# Fitting a nanobody to a helix and strand of MJ0435

How do you cover a greasy patch that is fringed with charge? On the putative protein adenylyltransferase MJ0435, a helix displays hydrophobic side chains between lysines and an arginine, while a nearby strand offers backbone hydrogen bonds. A nanobody has to accommodate all of these at once.

Target: MNINEIKRKIIPILLKHGVKRASIFGSYARNEQKETSDIDILVEFGEGKSLLDLVRLKYELEEVLGKEVDVLTYNSIHPLLKDRILNEAVDVL

Starting nanobody: DVQLVESGGGLVQPGGSLRLSCAASGFTSSIFLMGWFRQAPGKEREFIGAINLDDGEAFYAVSVKGRFTISRDNSKNTLYLQMNSLRPEDTAVYYCAAISDDYYTYRTYFYWGQGTLVTVSS

Folding the sequences together gives this model.
Amino acid sequence: MNINEIKRKIIPILLKHGVKRASIFGSYARNEQKETSDIDILVEFGEGKSLLDLVRLKYELEEVLGKEVDVLTYNSIHPLLKDRILNEAVDVL
Amino acid sequence: DVQLVESGGGLVQPGGSLRLSCAASGFTSSIFLMGWFRQAPGKEREFIGAINLDDGEAFYAVSVKGRFTISRDNSKNTLYLQMNSLRPEDTAVYYCAAISDDYYTYRTYFYWGQGTLVTVSS
Repeated sequence: MNINEIKRKIIPILLKHGVKRASIFGSYARNEQKETSDIDILVEFGEGKSLLDLVRLKYELEEVLGKEVDVLTYNSIHPLLKDRILNEAVDVL
Repeated sequence: DVQLVESGGGLVQPGGSLRLSCAASGFTSSIFLMGWFRQAPGKEREFIGAINLDDGEAFYAVSVKGRFTISRDNSKNTLYLQMNSLRPEDTAVYYCAAISDDYYTYRTYFYWGQGTLVTVSS
């Protein structure tokens, strides 16, 4: 599954859940993924969203992709990793 | 190229209905979603719903499910938004949008109409 196929599958779900900004990072963004690799996604929600909304988003993304998905918010990136992650990130939304 | 022209906005009383239209032209195969967003004064643009052009299925933001319906007339290349049980909180400028990818850069692009104003007030 290439990154364009992932984007087309996840953009409808991201929109449905009120995500206003999203990127793919990690091994899929670096083109280093293995078949067992998780898909790493950064998201920024619009107003009025909670941790429960993040969990609901994660489960729906996993269902559509058939793979484990790690969902982070931009504010949850560890400061020491922030520049590396943001430099490799591939914009989705 | 890609052009989106909304129509059908206006003033409506609470509990009323409106149907918005979006005439589209210049689509390429890279366009895979066509849908509706809205922006109330002082707020961020909010997704309402869209049709996935790959499979023809409509989907909606969780916040509006059940009151709004999206349909498309492929023979006229026109997207519709049927809004029922309107509330003052639905007052916004409503935008038609198309979403594409670029084969060469993998970038996602949004194309926007100019918007049509819907006012829900007594």

Every structure and outcome here is computed from modelled interfaces, not measured. Numbering is sequential along each chain, with no antibody scheme. Each step makes a swap or two in the baseline, the best design so far.

## The loops around the helix

The first step pairs I99->Y with Y103->E in the binder's CDR3 loop. I99 grazes target L15, and Y103 has no lasting contact. The variant is predicted to associate less readily than the baseline, so both swaps are dropped. Y99 rests on target I11 and E103 brushes target N4, but binder S30, L33 and F110 lose their contacts. The larger tyrosine may unseat its neighbours, though either swap could be responsible.

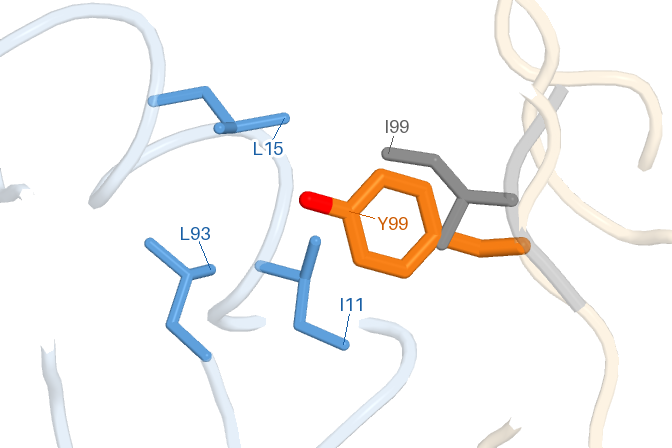
I99->Y beside target I11, L15 and L93, with the old side chain gray, the new one orange and target residues blue. Only one of the repeated predictions is pictured each time, with dashes for its possible hydrogen bonds; the text goes by what most predictions agree on, which may be fewer bonds.

E57->D shortens a CDR2 acid that has no regular partner on the target. This is expected to leave binding about the same, and the baseline stands. D57 finds no partner either, which probably explains the indifference.

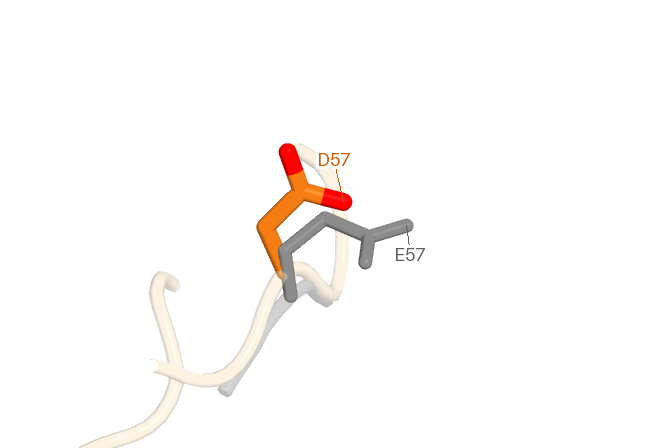
E57->D, with no target residue near enough to draw.

D54->Q removes the charge from a CDR2 residue that forms a salt bridge with target R8. The swap makes a roughly equivalent binder in the prediction and is not kept. Q54 only skims the arginine, suggesting that this bridge is worth little, as is common where water competes for the charges.

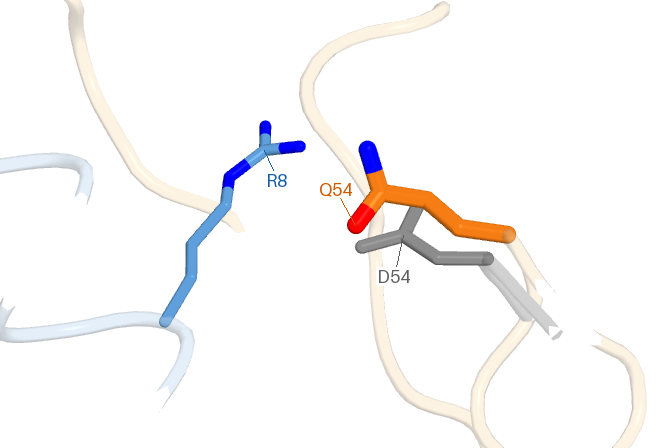
D54->Q beside target R8.

Next come F59->R and D101->W. Binder F59 lies against target P12 and K16, while D101 forms a salt bridge with target R8. Predicted binding is sharply reduced, and the pair is discarded. The complex has no reliable modelled arrangement, so contacts cannot explain the loss, though giving up an aromatic contact and a charge pair together is a plausible cause.

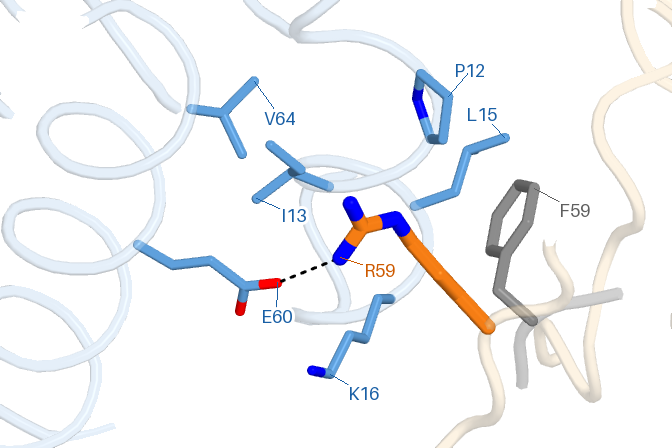
F59->R among target P12, I13, L15, K16, E60 and V64.

A58->T changes a CDR2 residue with no sustained target contact. This variant is predicted to associate more readily and becomes the baseline. T58 also stays off the target, but its neighbour F59 now reaches target I13. The branched threonine may help by adjusting how the ring is presented.

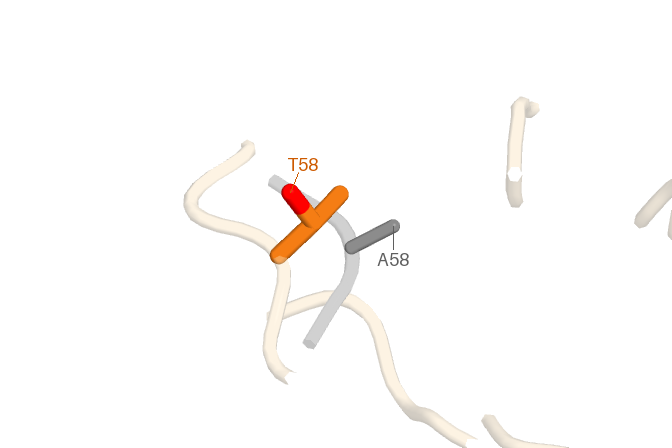
A58->T, with no target residue within drawing range.

## Rings and charges facing the helix

F32->D puts an acid in CDR1 where a ring lies against target R8 and I11. The swap is expected to lower binding greatly, so F32 stays. No dependable pose emerges. An aspartate near an arginine may look attractive, but it probably cannot replace the broad nonpolar surface that covers the isoleucine.

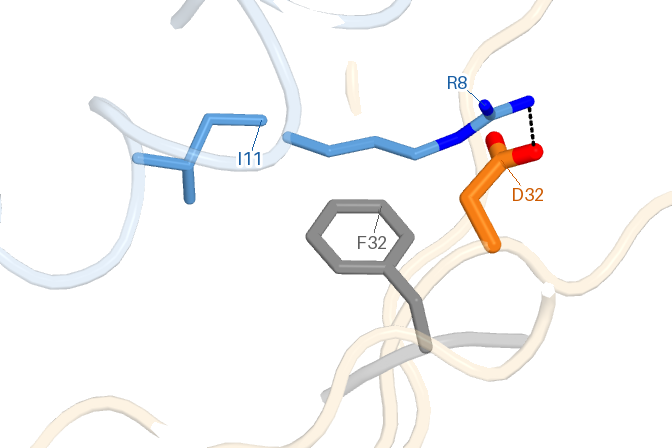
F32->D beside target R8 and I11.

The next step combines F32->D with F59->L, replacing the ring on target R8 and I11 and the ring on target P12 and I13. The pair makes a far poorer predicted binder and is dropped. Again the pose is uncertain. Since F32->D alone does similar damage, this says little about the leucine.

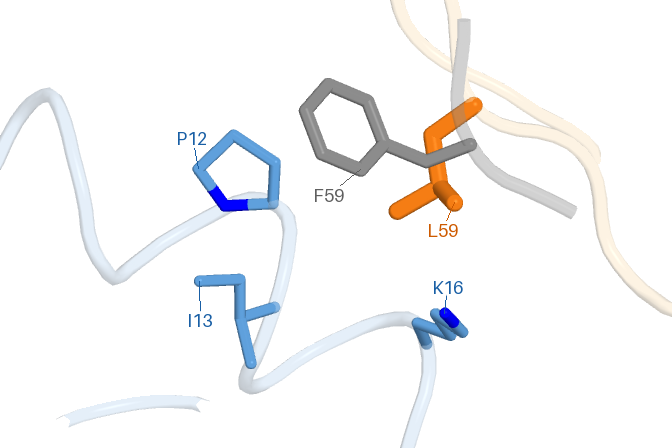
F59->L beside target P12, I13 and K16.

D101->N turns the CDR3 acid paired with target R8 into an amide. Computed binding is essentially unaltered, and the baseline keeps D101. N101 hydrogen-bonds to target N4 and K7 and leans on that lysine, perhaps offsetting the loss of both the salt bridge and binder S30's backbone bond to target R8.

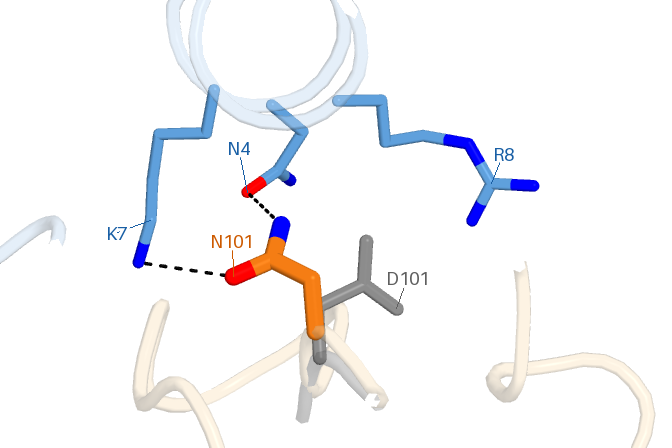
D101->N among target N4, K7 and R8.

F59->L now comes with R107->Y. Binder F59 covers target P12 and I13, and R107 just reaches target K7. The variant is predicted to associate less readily and is set aside. L59 touches target P12 and K16, while Y107 remains at the fringe of target K7. Losing the flat ring may be the cost, but this step cannot separate the swaps.

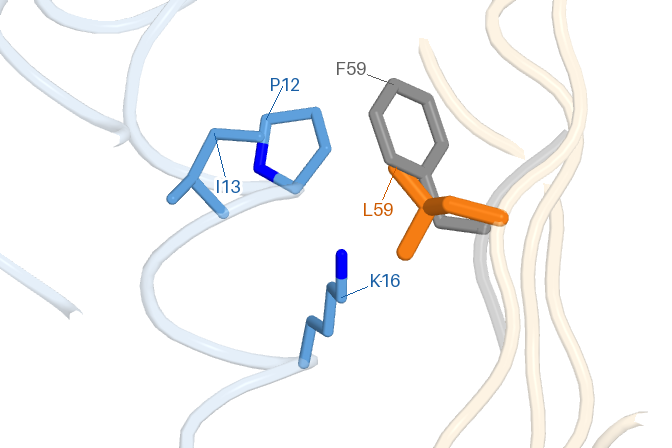
F59->L near target P12, I13 and K16.

F59->R alone replaces the ring on target P12 and I13 with a long cation. This is expected to lower binding, so it is not kept. R59 retains those contacts and forms a salt bridge with target E60, but it sits near target K16, and binder S30 loses its backbone bond. Repulsion from the lysine may outweigh the new bridge. The drop is milder than when D101->W came along, hinting that the tryptophan added to that earlier loss.

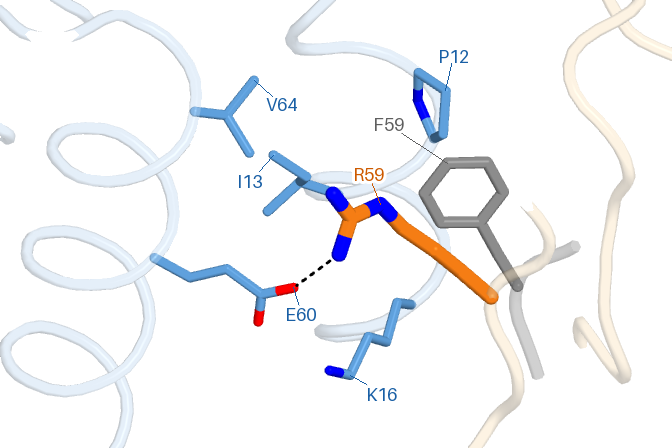
F59->R among target P12, I13, K16, E60 and V64.

## Between helix and strand

N52->W and I99->Y enlarge side chains in CDR2 and CDR3. N52 has no steady partner, and I99 lightly touches target I11 and L15. Predicted binding is enhanced, and both swaps enter the baseline.

The nanobody shifts its pose. W52 spreads over target R8, I11 and P12, Y99 meets target L93, and binder framework residue E44 settles against target G46 and E47, hydrogen-bonding to the latter's backbone. Meanwhile binder S30 and F32 let go of target R8, and binder L33 leaves target P12. Tryptophan plausibly takes over helix coverage from CDR1. I99->Y was part of a losing pair earlier, so its value may depend on context, and neither swap can claim the gain alone.

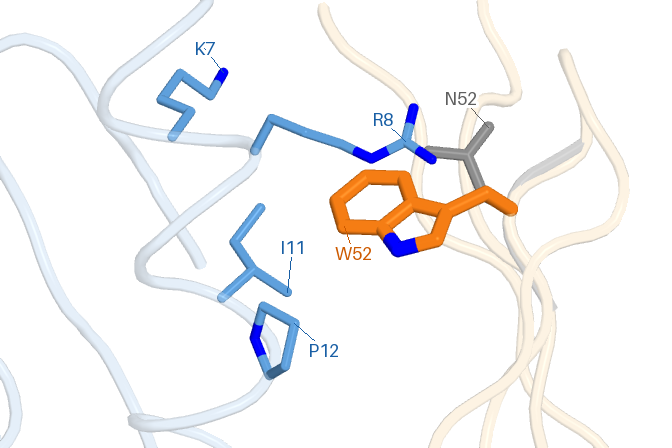
N52->W beside target K7, R8, I11 and P12, with the old binder laid onto the new pose.

## CDR3 and the target's strand

Y103->E now appears alone, at a position still without lasting target contact. It makes an about equivalent binder in the model and is not carried forward. E103 stays unengaged, and although binder R107 gains a salt bridge with target D91, that brings no evident benefit.

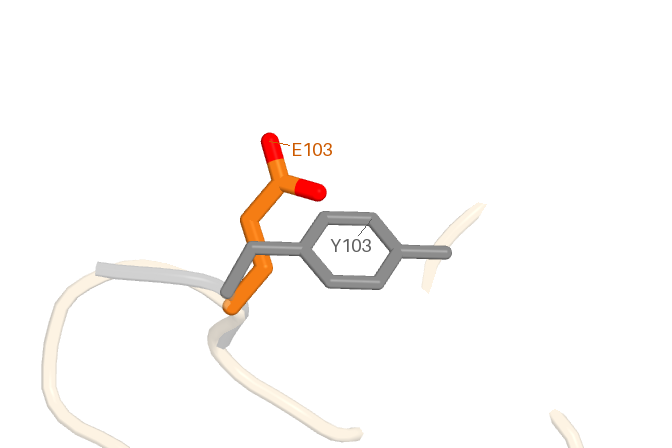
Y103->E, with no target residue close enough to show.

T108->K changes a residue that nestles against target D91, V92 and L93 and makes a backbone hydrogen bond to that aspartate. Computed binding is reduced, so T108 stays. K108 touches the same residues but brings its charge close to target K7. Binder Y106 loses its hold on the strand and F32 leaves target I11, although Y99 gains a bond to the backbone of target V92. Repulsion and extra length probably disturb a close fit.

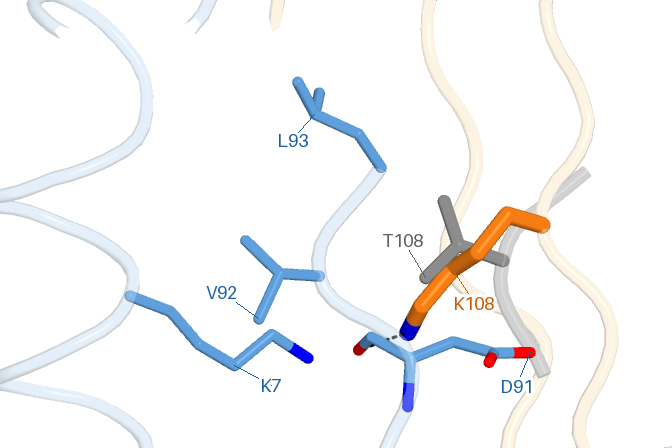
T108->K among target K7, D91, V92 and L93.

L53->V in CDR2 is paired with R107->N. L53 has no regular contact, and R107 only brushes target D91. The variant is predicted to associate less readily and is dropped. V53 stays clear, while N107 lies against target D91 and hydrogen-bonds to its backbone. Binder Y106 and T108, however, give up their backbone bonds to that residue and bond to target K7 instead. The new strand contact may displace better ones, though a role for the valine cannot be excluded.

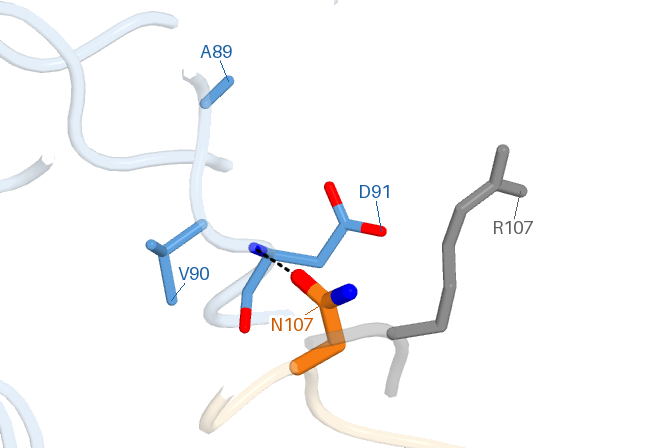
R107->N beside target A89, V90 and D91.

## Aromatic positions across the interface

F59->L is now made alone, with the ring resting on target P12 and L15 in the current pose. The swap is expected to lower binding steeply, and F59 remains. L59 reaches target P12, I13 and K16, yet contacts vanish elsewhere: binder E44 with target G46, binder E57's salt bridge with target R8, and binder Y106's backbone bond with target D91. The ring may help position the whole nanobody, consistent with every variant lacking it faring worse.

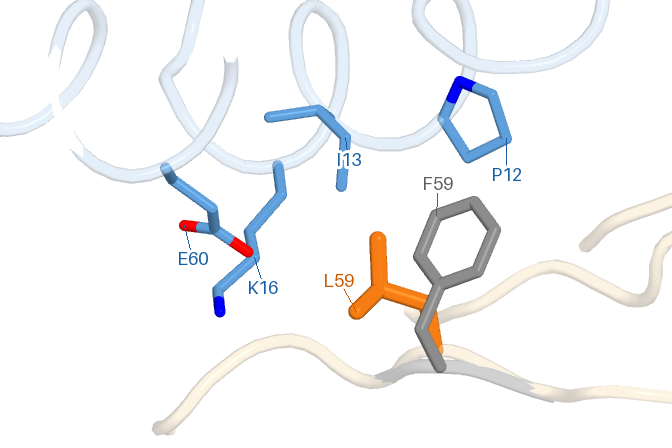
F59->L near target P12, I13, K16 and E60, with the old binder laid onto the new pose.

Y106->L replaces a ring that sits on target V90, in a residue whose backbone pairs with that of target D91. The result is a comparable predicted binder, and the baseline is unchanged. L106 preserves both interactions, suggesting that backbone placement and some nonpolar bulk suffice here.

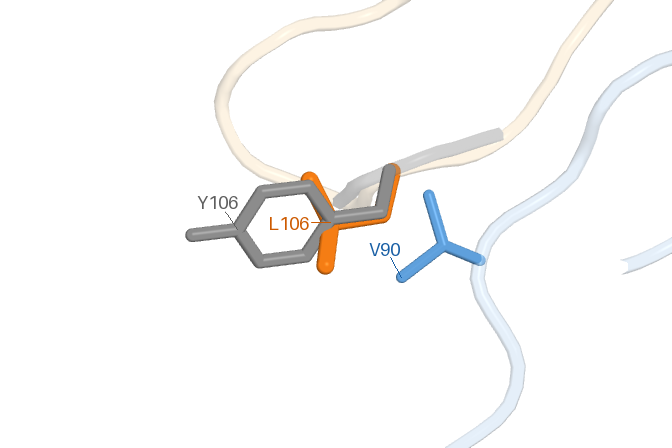
Y106->L beside target V90.

F110->T shrinks a CDR3 residue that began on target L93 but no longer has a stable contact. Predicted binding is enhanced, and the swap is kept. T110 does not engage the target either, so the contacts leave the gain unexplained. A smaller side chain might let the loop settle more comfortably.

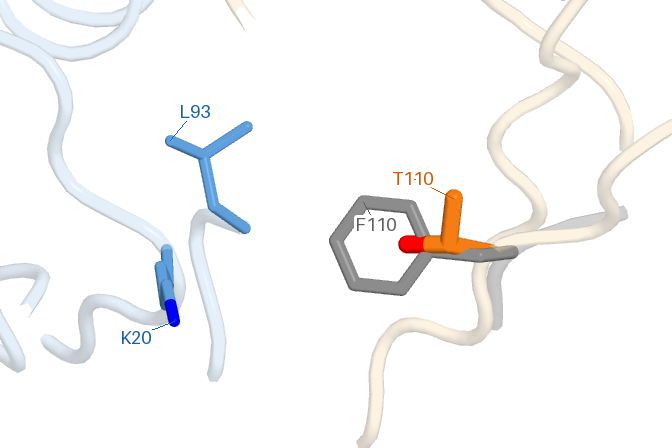
F110->T near target K20 and L93.

## The whole interface

The best design carries N52->W, A58->T, I99->Y and F110->T. It is predicted to bind far better than the start, with a confidently modelled interface.

Final nanobody: DVQLVESGGGLVQPGGSLRLSCAASGFTSSIFLMGWFRQAPGKEREFIGAIWLDDGETFYAVSVKGRFTISRDNSKNTLYLQMNSLRPEDTAVYYCAAYSDDYYTYRTYTYWGQGTLVTVSS

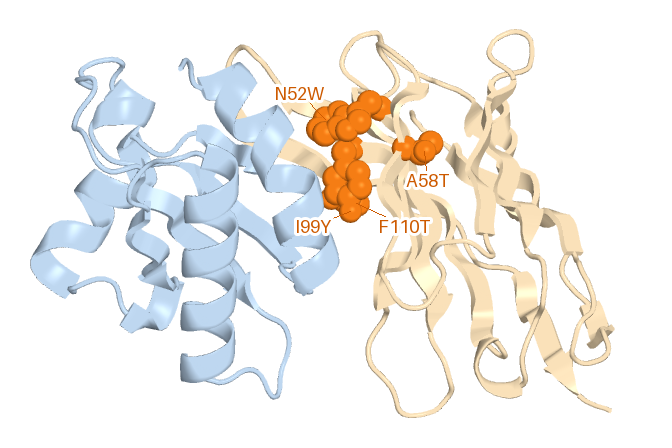
The final complex, with the target pale blue, the binder pale orange and side chains that differ from the start as orange spheres.

The predictions favor aromatic cover for the target's helix: binder F32 on target I11, W52 across target R8, I11 and P12, F59 on target P12, L15 and K16, and framework F47 on target L15 and K16. Acids line the rim, with binder D54, D55 and E57 pairing with target R8, and D101 with target K7. Amides were tolerated at binder positions 54 and 101 before the pose shifted, so individual charges may be negotiable.

Along the strand, the models favor backbone bonds from binder positions 106 and 108 to target D91, with tyrosine or leucine at 106 and compact threonine at 108. Binder Y99 covers target L93, and binder E44 holds the target's G46 and E47 loop. Just outside the contacts, threonine is preferred at binder positions 58 and 110.

The predictions argue against an acid in place of binder F32, leucine or arginine in place of F59, positive charges beside target K7 or K16, and new side-chain contacts that come at the cost of backbone pairing with the strand.